Designing a nanobody against thioredoxin

The target is thioredoxin: MPVIRTCRQCGRKNRVPAGRLSDTGRCGVCKSSLPPLDEPLEVDPELFTEVVQNAHVPVLVDFWAAWCGPCRMAAPEVARTAADMAGKAIVVKVDTERYPALAARFNVRGIPHFVVFHAGQPVAQQAGVVNHQQLESWLKSAGSPSAA

The starting nanobody, numbered sequentially along its chain: EVQLVESGGGVVQPGGSLRLSCAASGFTDSIGTMYWYRQAAGIERELIASISAEGYTEYVDSVKGRFTISRDNSENTMYLQMNSLRAEDTGLYYCARRVVTLRRGRPYSVAFNKYWGQGTLVTVSS

The predicted pose of the binder on its target:
Amino acid sequence: MPVIRTCRQCGRKNRVPAGRLSDTGRCGVCKSSLPPLDEPLEVDPELFTEVVQNAHVPVLVDFWAAWCGPCRMAAPEVARTAADMAGKAIVVKVDTERYPALAARFNVRGIPHFVVFHAGQPVAQQAGVVNHQQLESWLKSAGSPSAA
Amino acid sequence: EVQLVESGGGVVQPGGSLRLSCAASGFTDSIGTMYWYRQAAGIERELIASISAEGYTEYVDSVKGRFTISRDNSENTMYLQMNSLRAEDTGLYYCARRVVTLRRGRPYSVAFNKYWGQGTLVTVSS
Repeated sequence: MPVIRTCRQCGRKNRVPAGRLSDTGRCGVCKSSLPPLDEPLEVDPELFTEVVQNAHVPVLVDFWAAWCGPCRMAAPEVARTAADMAGKAIVVKVDTERYPALAARFNVRGIPHFVVFHAGQPVAQQAGVVNHQQLESWLKSAGSPSAA
Repeated sequence: EVQLVESGGGVVQPGGSLRLSCAASGFTDSIGTMYWYRQAAGIERELIASISAEGYTEYVDSVKGRFTISRDNSENTMYLQMNSLRAEDTGLYYCARRVVTLRRGRPYSVAFNKYWGQGTLVTVSS
């Protein structure tokens, strides 16, 4: 399932495979650079699976809901993480009001809840508000073999 | 005091239909996700369908296309329309409703708690 990315130079929409979201691409029309995804991506269960299974970088998953006060406290930190880790990690958000079954699969007993995936496997989980420094540390550890 | 009361269970032949209801009362939050779970003998409860207050639905693969979850927020009632029933659908069907609380201490979060109904028995046999 491709993700739609808008070219910043010409405004054209580009279809990007889920596994290529961390890559620098090129606009199909004007040939200017399509930089790596640098913001959190809202996903449904199908896109969640495609990103997690096909990414060549770690994936941070933020389980959240709009009514959740602690989730609103975490949102700037999650956005900062996506920006700081562009090209090195992908950040996705799962709305637990829309997709409670997906949350249940990962035993989400409260929100915000964060899961880090590497090569399709969960390698870290944490409940509750954390800052971007901690989120980035988990993502960097997941990208390094010494973190085993 | 909160209460969930299921109804509509019974005995039906394979290929038949049943409609389950779950009446909710006493909840101060009128907007919570509601769930249907199923428990066959000797097996843990499994989530089979969910519906948010906004009407977003999810189903497990084994019931997709055969079961339809719905809710009537004005009546505080959730339904499960079960069609094309099979022997493996036999079990206790539980209604559940999610309630959230703010956790004390750090890291800050809200916790999910569930309230359960008593269950209604569905038996699919020839």

All structures and binding outcomes here are computed predictions, not measurements.

Is changing Glu58 to Met in CDR2 and Val100 to Phe in CDR3 predicted to improve or worsen binding? It worsens it greatly. Glu58 lies against target Tyr99 and hydrogen-bonds to the backbone of target Ala101, while Val100 touches target Trp67. Methionine is a poor substitute in that bond and phenylalanine may be too bulky, but the candidate cannot be placed reliably enough to tell.

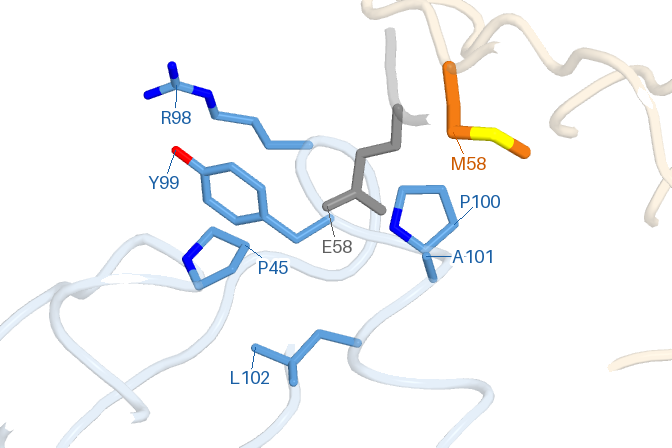
Glu58 to Met, with the old side chain gray, the new one orange, and target residues including Tyr99 and Ala101 blue. Each close-up shows one of several predicted models, with close polar atoms joined by dashes; the text counts only contacts that most of the models share.

Should the candidate with Glu58 to Ile and, in CDR3, Phe112 to Ser bind less or more avidly than the running best? Far less avidly, by prediction. Phe112 covers target Val108 through Ile111, with a backbone hydrogen bond to target Arg109. The new pose is uncertain, but serine probably leaves that surface bare, and isoleucine cannot supply Glu58's hydrogen bond.

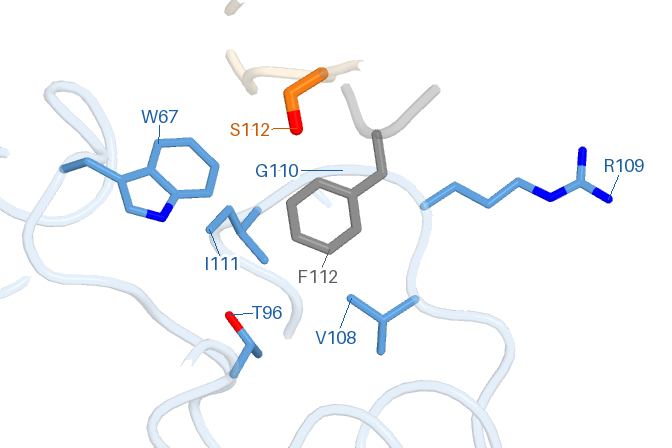
Phe112 to Ser, with target Trp67 and Val108 through Ile111.

Are Arg103 to Asp and Phe112 to Leu, both in CDR3, likely to strengthen binding? No, they are predicted to weaken it. Position 103 has no lasting contact either way. Leu112 keeps the backbone bond and reaches target Trp67 but gives up target Val108 and Gly110, while binder Leu102 leaves target Pro70. Either the thinner packing or the charge reversal could be responsible.

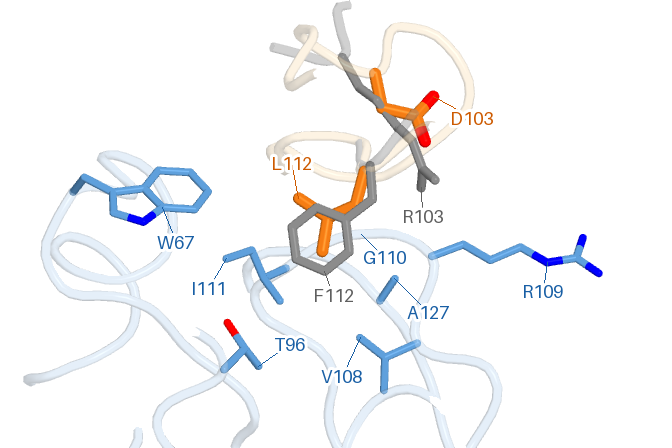
Phe112 to Leu and Arg103 to Asp, with target Trp67, Arg109 and Ile111.

Is the candidate with Glu58 to Asp, Arg98 to Pro and Tyr108 to Pro an improvement? No, it is a predicted step backward. In CDR3, Arg98 forms a salt bridge with target Glu97, and Tyr108 touches target Pro70 and Met73 while pairing backbones with target Val129. Proline cannot keep the salt bridge, but without a dependable pose the cause stays open.

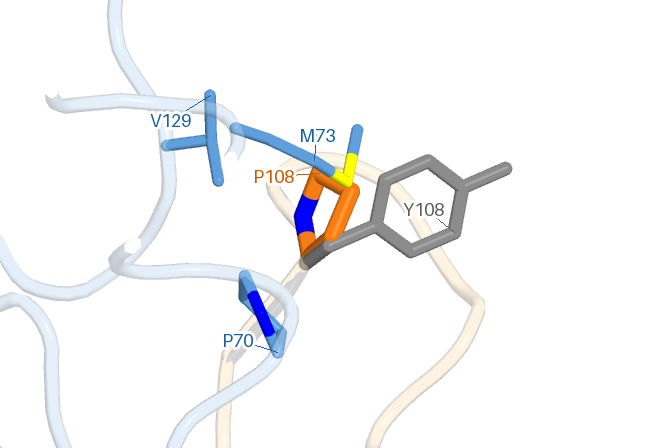
Tyr108 to Pro, with target Pro70, Met73 and Val129.

Is predicted binding gained or reduced with Arg98 to Lys and Leu102 to Arg in CDR3? Neither; it is about unchanged. Lysine, still positive, preserves the bridge to target Glu97. Position 102 lets go of target Pro70, perhaps offset by binder Thr33 and Ser52 now reaching that same glutamate. The starting design remains the running best.

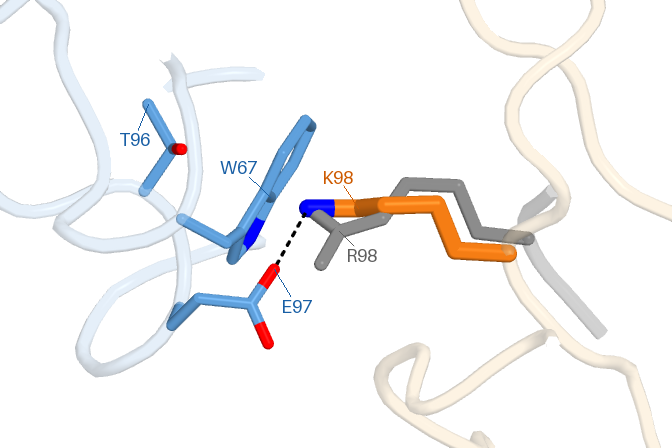
Arg98 to Lys, with target Trp67, Thr96 and Glu97.

How should the candidate with Tyr35 to Leu in CDR1 and Glu58 to Asp rank against the running best? Above it in predicted binding, so both replacements carry forward. Tyr35 only grazes target Pro100, and leucine makes no regular contact. Asp58 keeps glutamate's contacts and adds target Pro100, so the shorter acid may fit more snugly. The binder also shifts: Thr33 hydrogen-bonds to target Glu97, and Pro107 takes over the backbone bond to target Val129. Neither replacement can be credited alone.

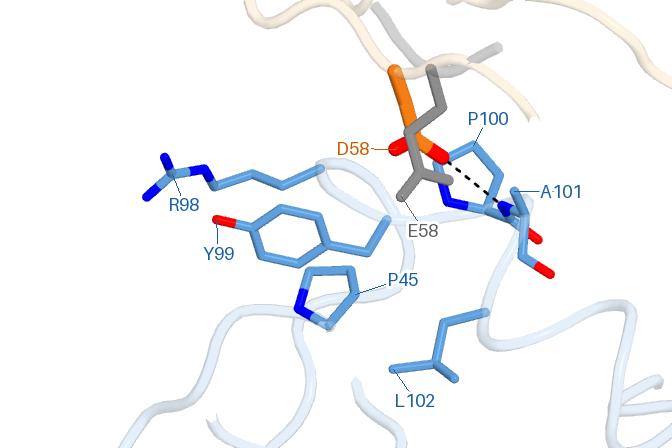
Glu58 to Asp, with target Tyr99, Pro100 and Ala101.

Do Arg98 to Asp, Pro107 to Asp and Val110 to Leu, all in CDR3, improve or worsen modelled binding? They worsen it sharply, leaving no trustworthy pose. Asp98 would put a like charge beside target Glu97, and Asp107 would bring charge to uncharged target Gly128 and Val129. Val110 only skims the target here, so leucine's part is unclear.

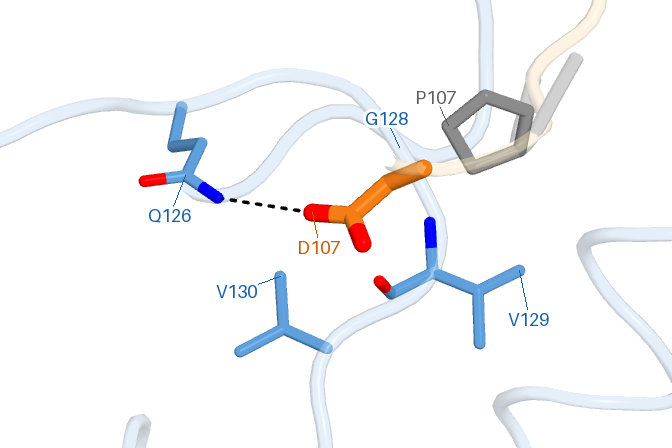
Pro107 to Asp, with target Gly128, Val129 and Val130.

With Tyr56 to Lys in CDR2 and Ser109 to Glu in CDR3, is the nanobody expected to bind less or more avidly? Much less avidly. Position 56 moves from target Arg98 to target Arg72, where lysine meets another positive charge. Glu109 keeps serine's contacts with target Trp67 and Ile111 and adds target Gly69 and Pro70. However, the shifted binder's framework Leu47 leaves target Pro100 and Ala101, and Thr33 loses its hydrogen bond, which may outweigh those additions.

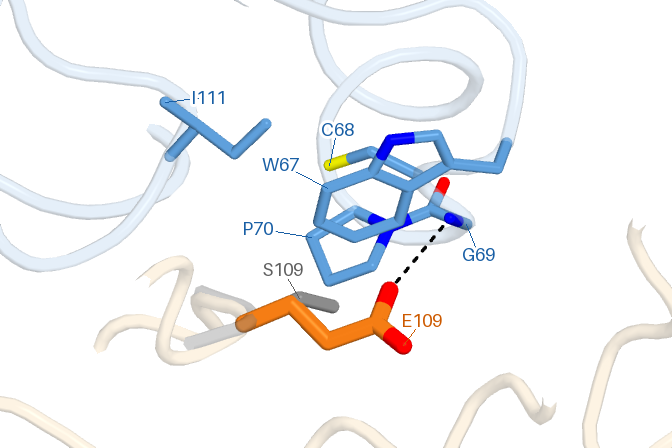
Ser109 to Glu, with target Trp67, Gly69, Pro70 and Ile111.

Are Tyr56 to Asp, Arg98 to His and Tyr108 to Phe likely to strengthen binding? No, the prediction is much weaker binding, with an unresolved pose. Aspartate removes the ring lying against target Arg98, and mostly neutral histidine probably forfeits the bridge to target Glu97. Phenylalanine retains the ring that meets target Gly110, Ile111 and Gly128, though its own effect is unknown.

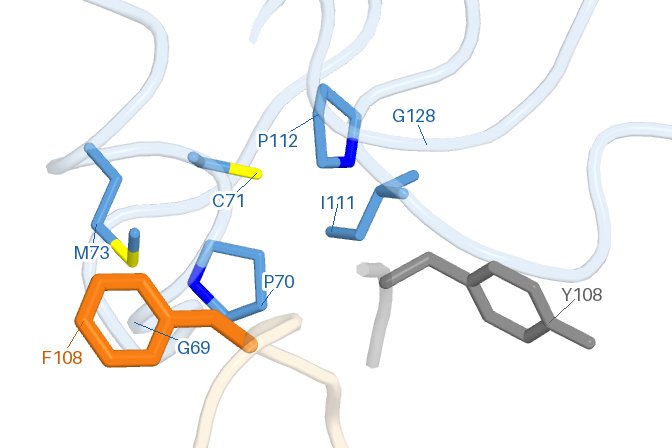
Tyr108 to Phe, laid onto the earlier design's pose, with target Pro70, Ile111 and Gly128.

Is the candidate with Tyr108 to Trp and Ser109 to Met an improvement? No, it is a large step backward in predicted binding. Both side chains grow where CDR3 runs close to the target, with Ser109 touching target Trp67 and pairing backbones with target Ile111. Crowding is plausible, but the new arrangement is too uncertain to confirm it.

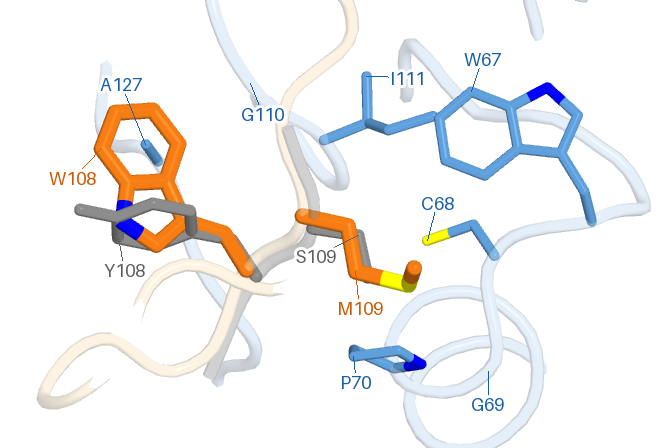
Ser109 to Met and Tyr108 to Trp, with target Trp67, Pro70 and Ile111.

Is predicted binding gained or reduced with Pro107 to Tyr and Tyr108 to Pro? Gained, by a wide margin, and both replacements are kept. Tyr107 still meets target Gly128 and extends to target Val130. Pro108 trades tyrosine's contacts for target Pro70 and Val129, reclaiming the backbone bond to the latter. As the pose adjusts, Ser109 disengages, but binder Leu102 and Val110 settle against target Pro70. The pair seems to seat the loop better on this nonpolar surface.

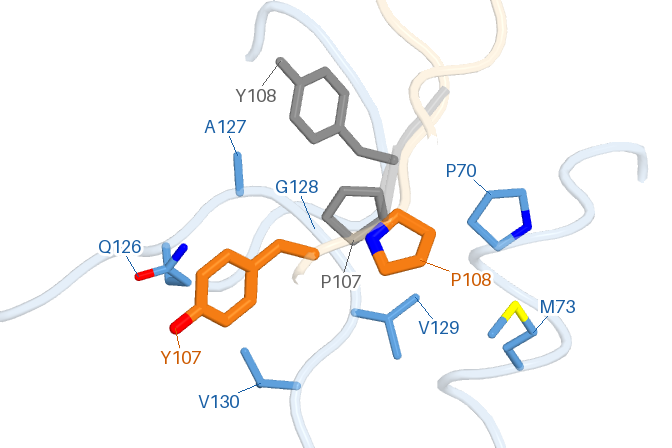
Tyr108 to Pro and Pro107 to Tyr, with target Pro70 and Gly128 through Val130.

Where should the candidate with Ser50 to Lys in CDR2, Arg98 to Ser and Leu102 to Ile rank? Far below the running best in predicted binding. It adopts a different pose, in which position 50 no longer brushes target Pro100 and position 102 leaves target Pro70 to graze target Arg109 and Gly110. Ser98 finds no partner, so losing the bridge to target Glu97 probably contributes.

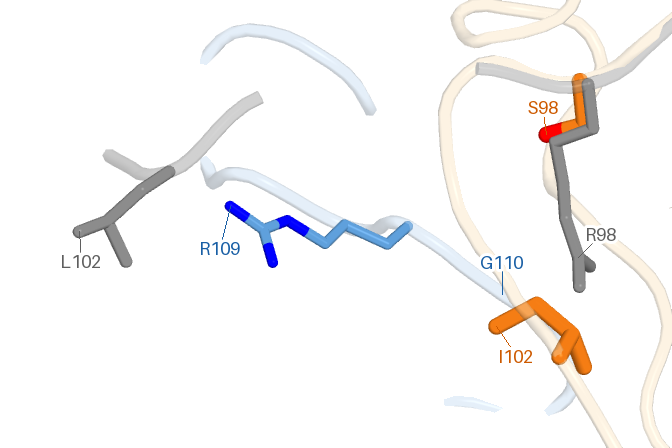
Arg98 to Ser and Leu102 to Ile, with the old binder laid onto the new pose, and target Arg109 and Gly110.

Do Glu54 to Arg in CDR2, Arg98 to Leu and Phe112 to Leu improve or worsen modelled binding? They improve it, and all three carry forward. Where Glu54 has no regular partner, Arg54 takes over the salt bridge to target Glu97, joined by a hydrogen bond from binder Ser52. Leu98 instead rests on target Trp67, and Leu112 keeps phenylalanine's contacts. Moving the positive charge apparently frees position 98 for nonpolar packing, though no replacement is tested alone.

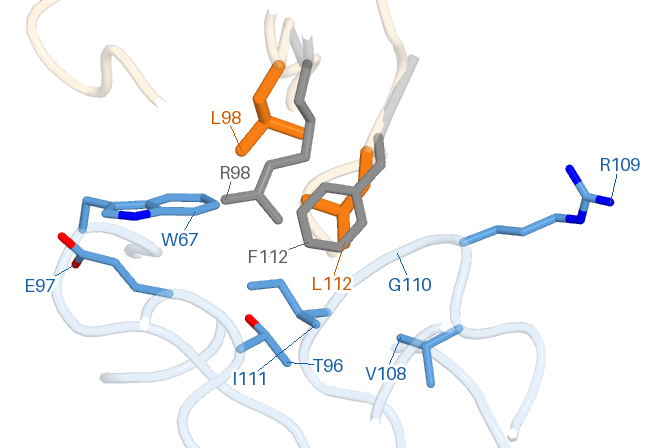
Phe112 to Leu and Arg98 to Leu, with target Trp67, Glu97 and Ile111.

Should the candidate with Ile31 to Val in CDR1 and Asp58 to Tyr bind less or more avidly? Less avidly, by prediction. Valine touches target Trp67 as isoleucine does. Tyr58 lies against target Pro100 and Ala101 but loses target Tyr99 and the hydrogen bond, suggesting that an acid suits this spot better. Binder Leu98 also slips off target Trp67.

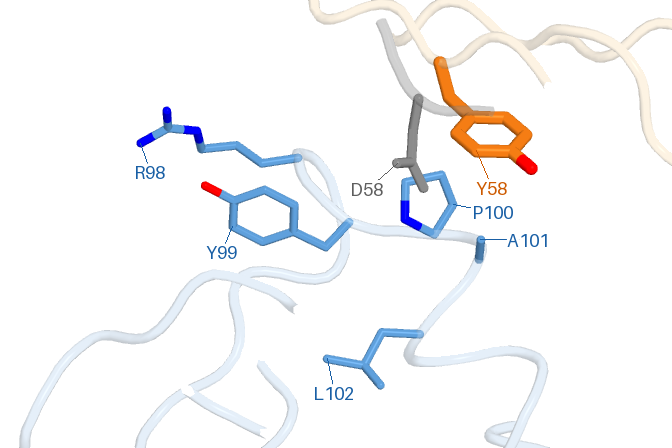
Asp58 to Tyr, with target Tyr99, Pro100 and Ala101.

Are Tyr107 to Gly and Val110 to Phe likely to strengthen binding? No, they are expected to weaken it severely. Glycine removes the ring covering target Gly128 and Val130. Val110 fits against target Cys68 and Pro70 while pairing backbones with target Ile111, and phenylalanine may not fit there. With no settled pose, both explanations are tentative.

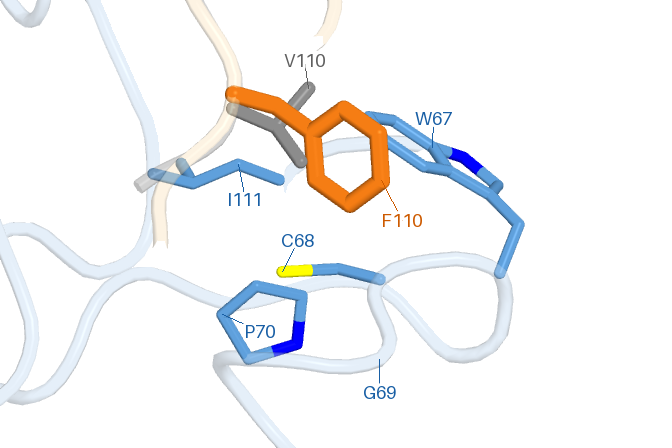
Val110 to Phe, with target Cys68, Pro70 and Ile111.

Is the candidate with Asp58 to Glu and Tyr107 to Pro an improvement? No, predicted binding falls a long way. Glu58 keeps the bond to target Ala101, while Pro107 exchanges target Val130 for Val129. Binder Leu47, Leu98 and Leu112 each lose packing, suggesting that restoring these starting residues loosens the wider interface.

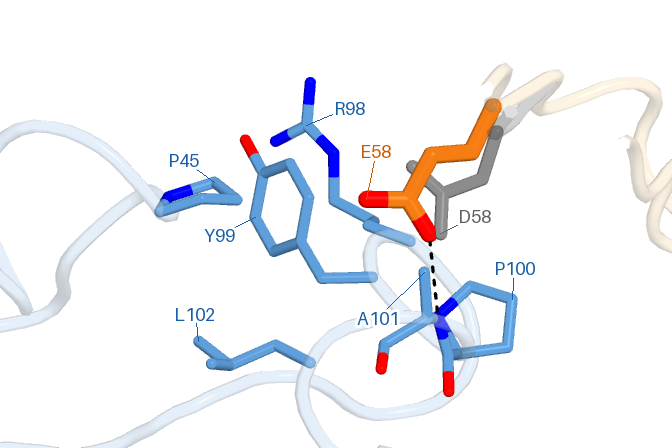
Asp58 to Glu, with target Tyr99, Pro100 and Ala101.

The best design overall carries Tyr35 to Leu, Glu54 to Arg, Glu58 to Asp, Arg98 to Leu, Pro107 to Tyr, Tyr108 to Pro and Phe112 to Leu. Its interface is modelled with confidence, and it is predicted to bind far better than the start.

Its sequence is: EVQLVESGGGVVQPGGSLRLSCAASGFTDSIGTMLWYRQAAGIERELIASISARGYTDYVDSVKGRFTISRDNSENTMYLQMNSLRAEDTGLYYCARLVVTLRRGRYPSVALNKYWGQGTLVTVSS

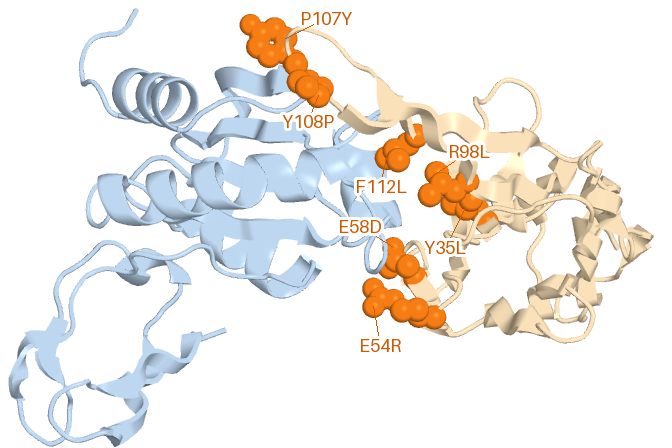
The final complex, with the target pale blue, the binder pale orange and side chains that differ from the start as orange spheres.

Against this thioredoxin, the predictions favor a CDR3 whose backbone at 108, 110 and 112 bonds to target Val129, Ile111 and Arg109. They favor nonpolar cover for target Trp67, from binder Ile31, Leu98, Val100 and Leu112, and for target Pro70, from binder Leu102, Pro108 and Val110, with Tyr107 reaching target Val130. In CDR2, they favor Arg54 and Ser52 facing target Glu97, a ring at 56 against target Arg98, and a short acid at 58 bonding to target Ala101, supported by framework Leu47.

Since replacements always come in groups, the warnings are inferences: avoid leaving target Glu97 without a positive partner, losing the hydrogen bond at binder position 58, putting very small residues at 107 or 112, or adding bulk at 100, 109 or 110.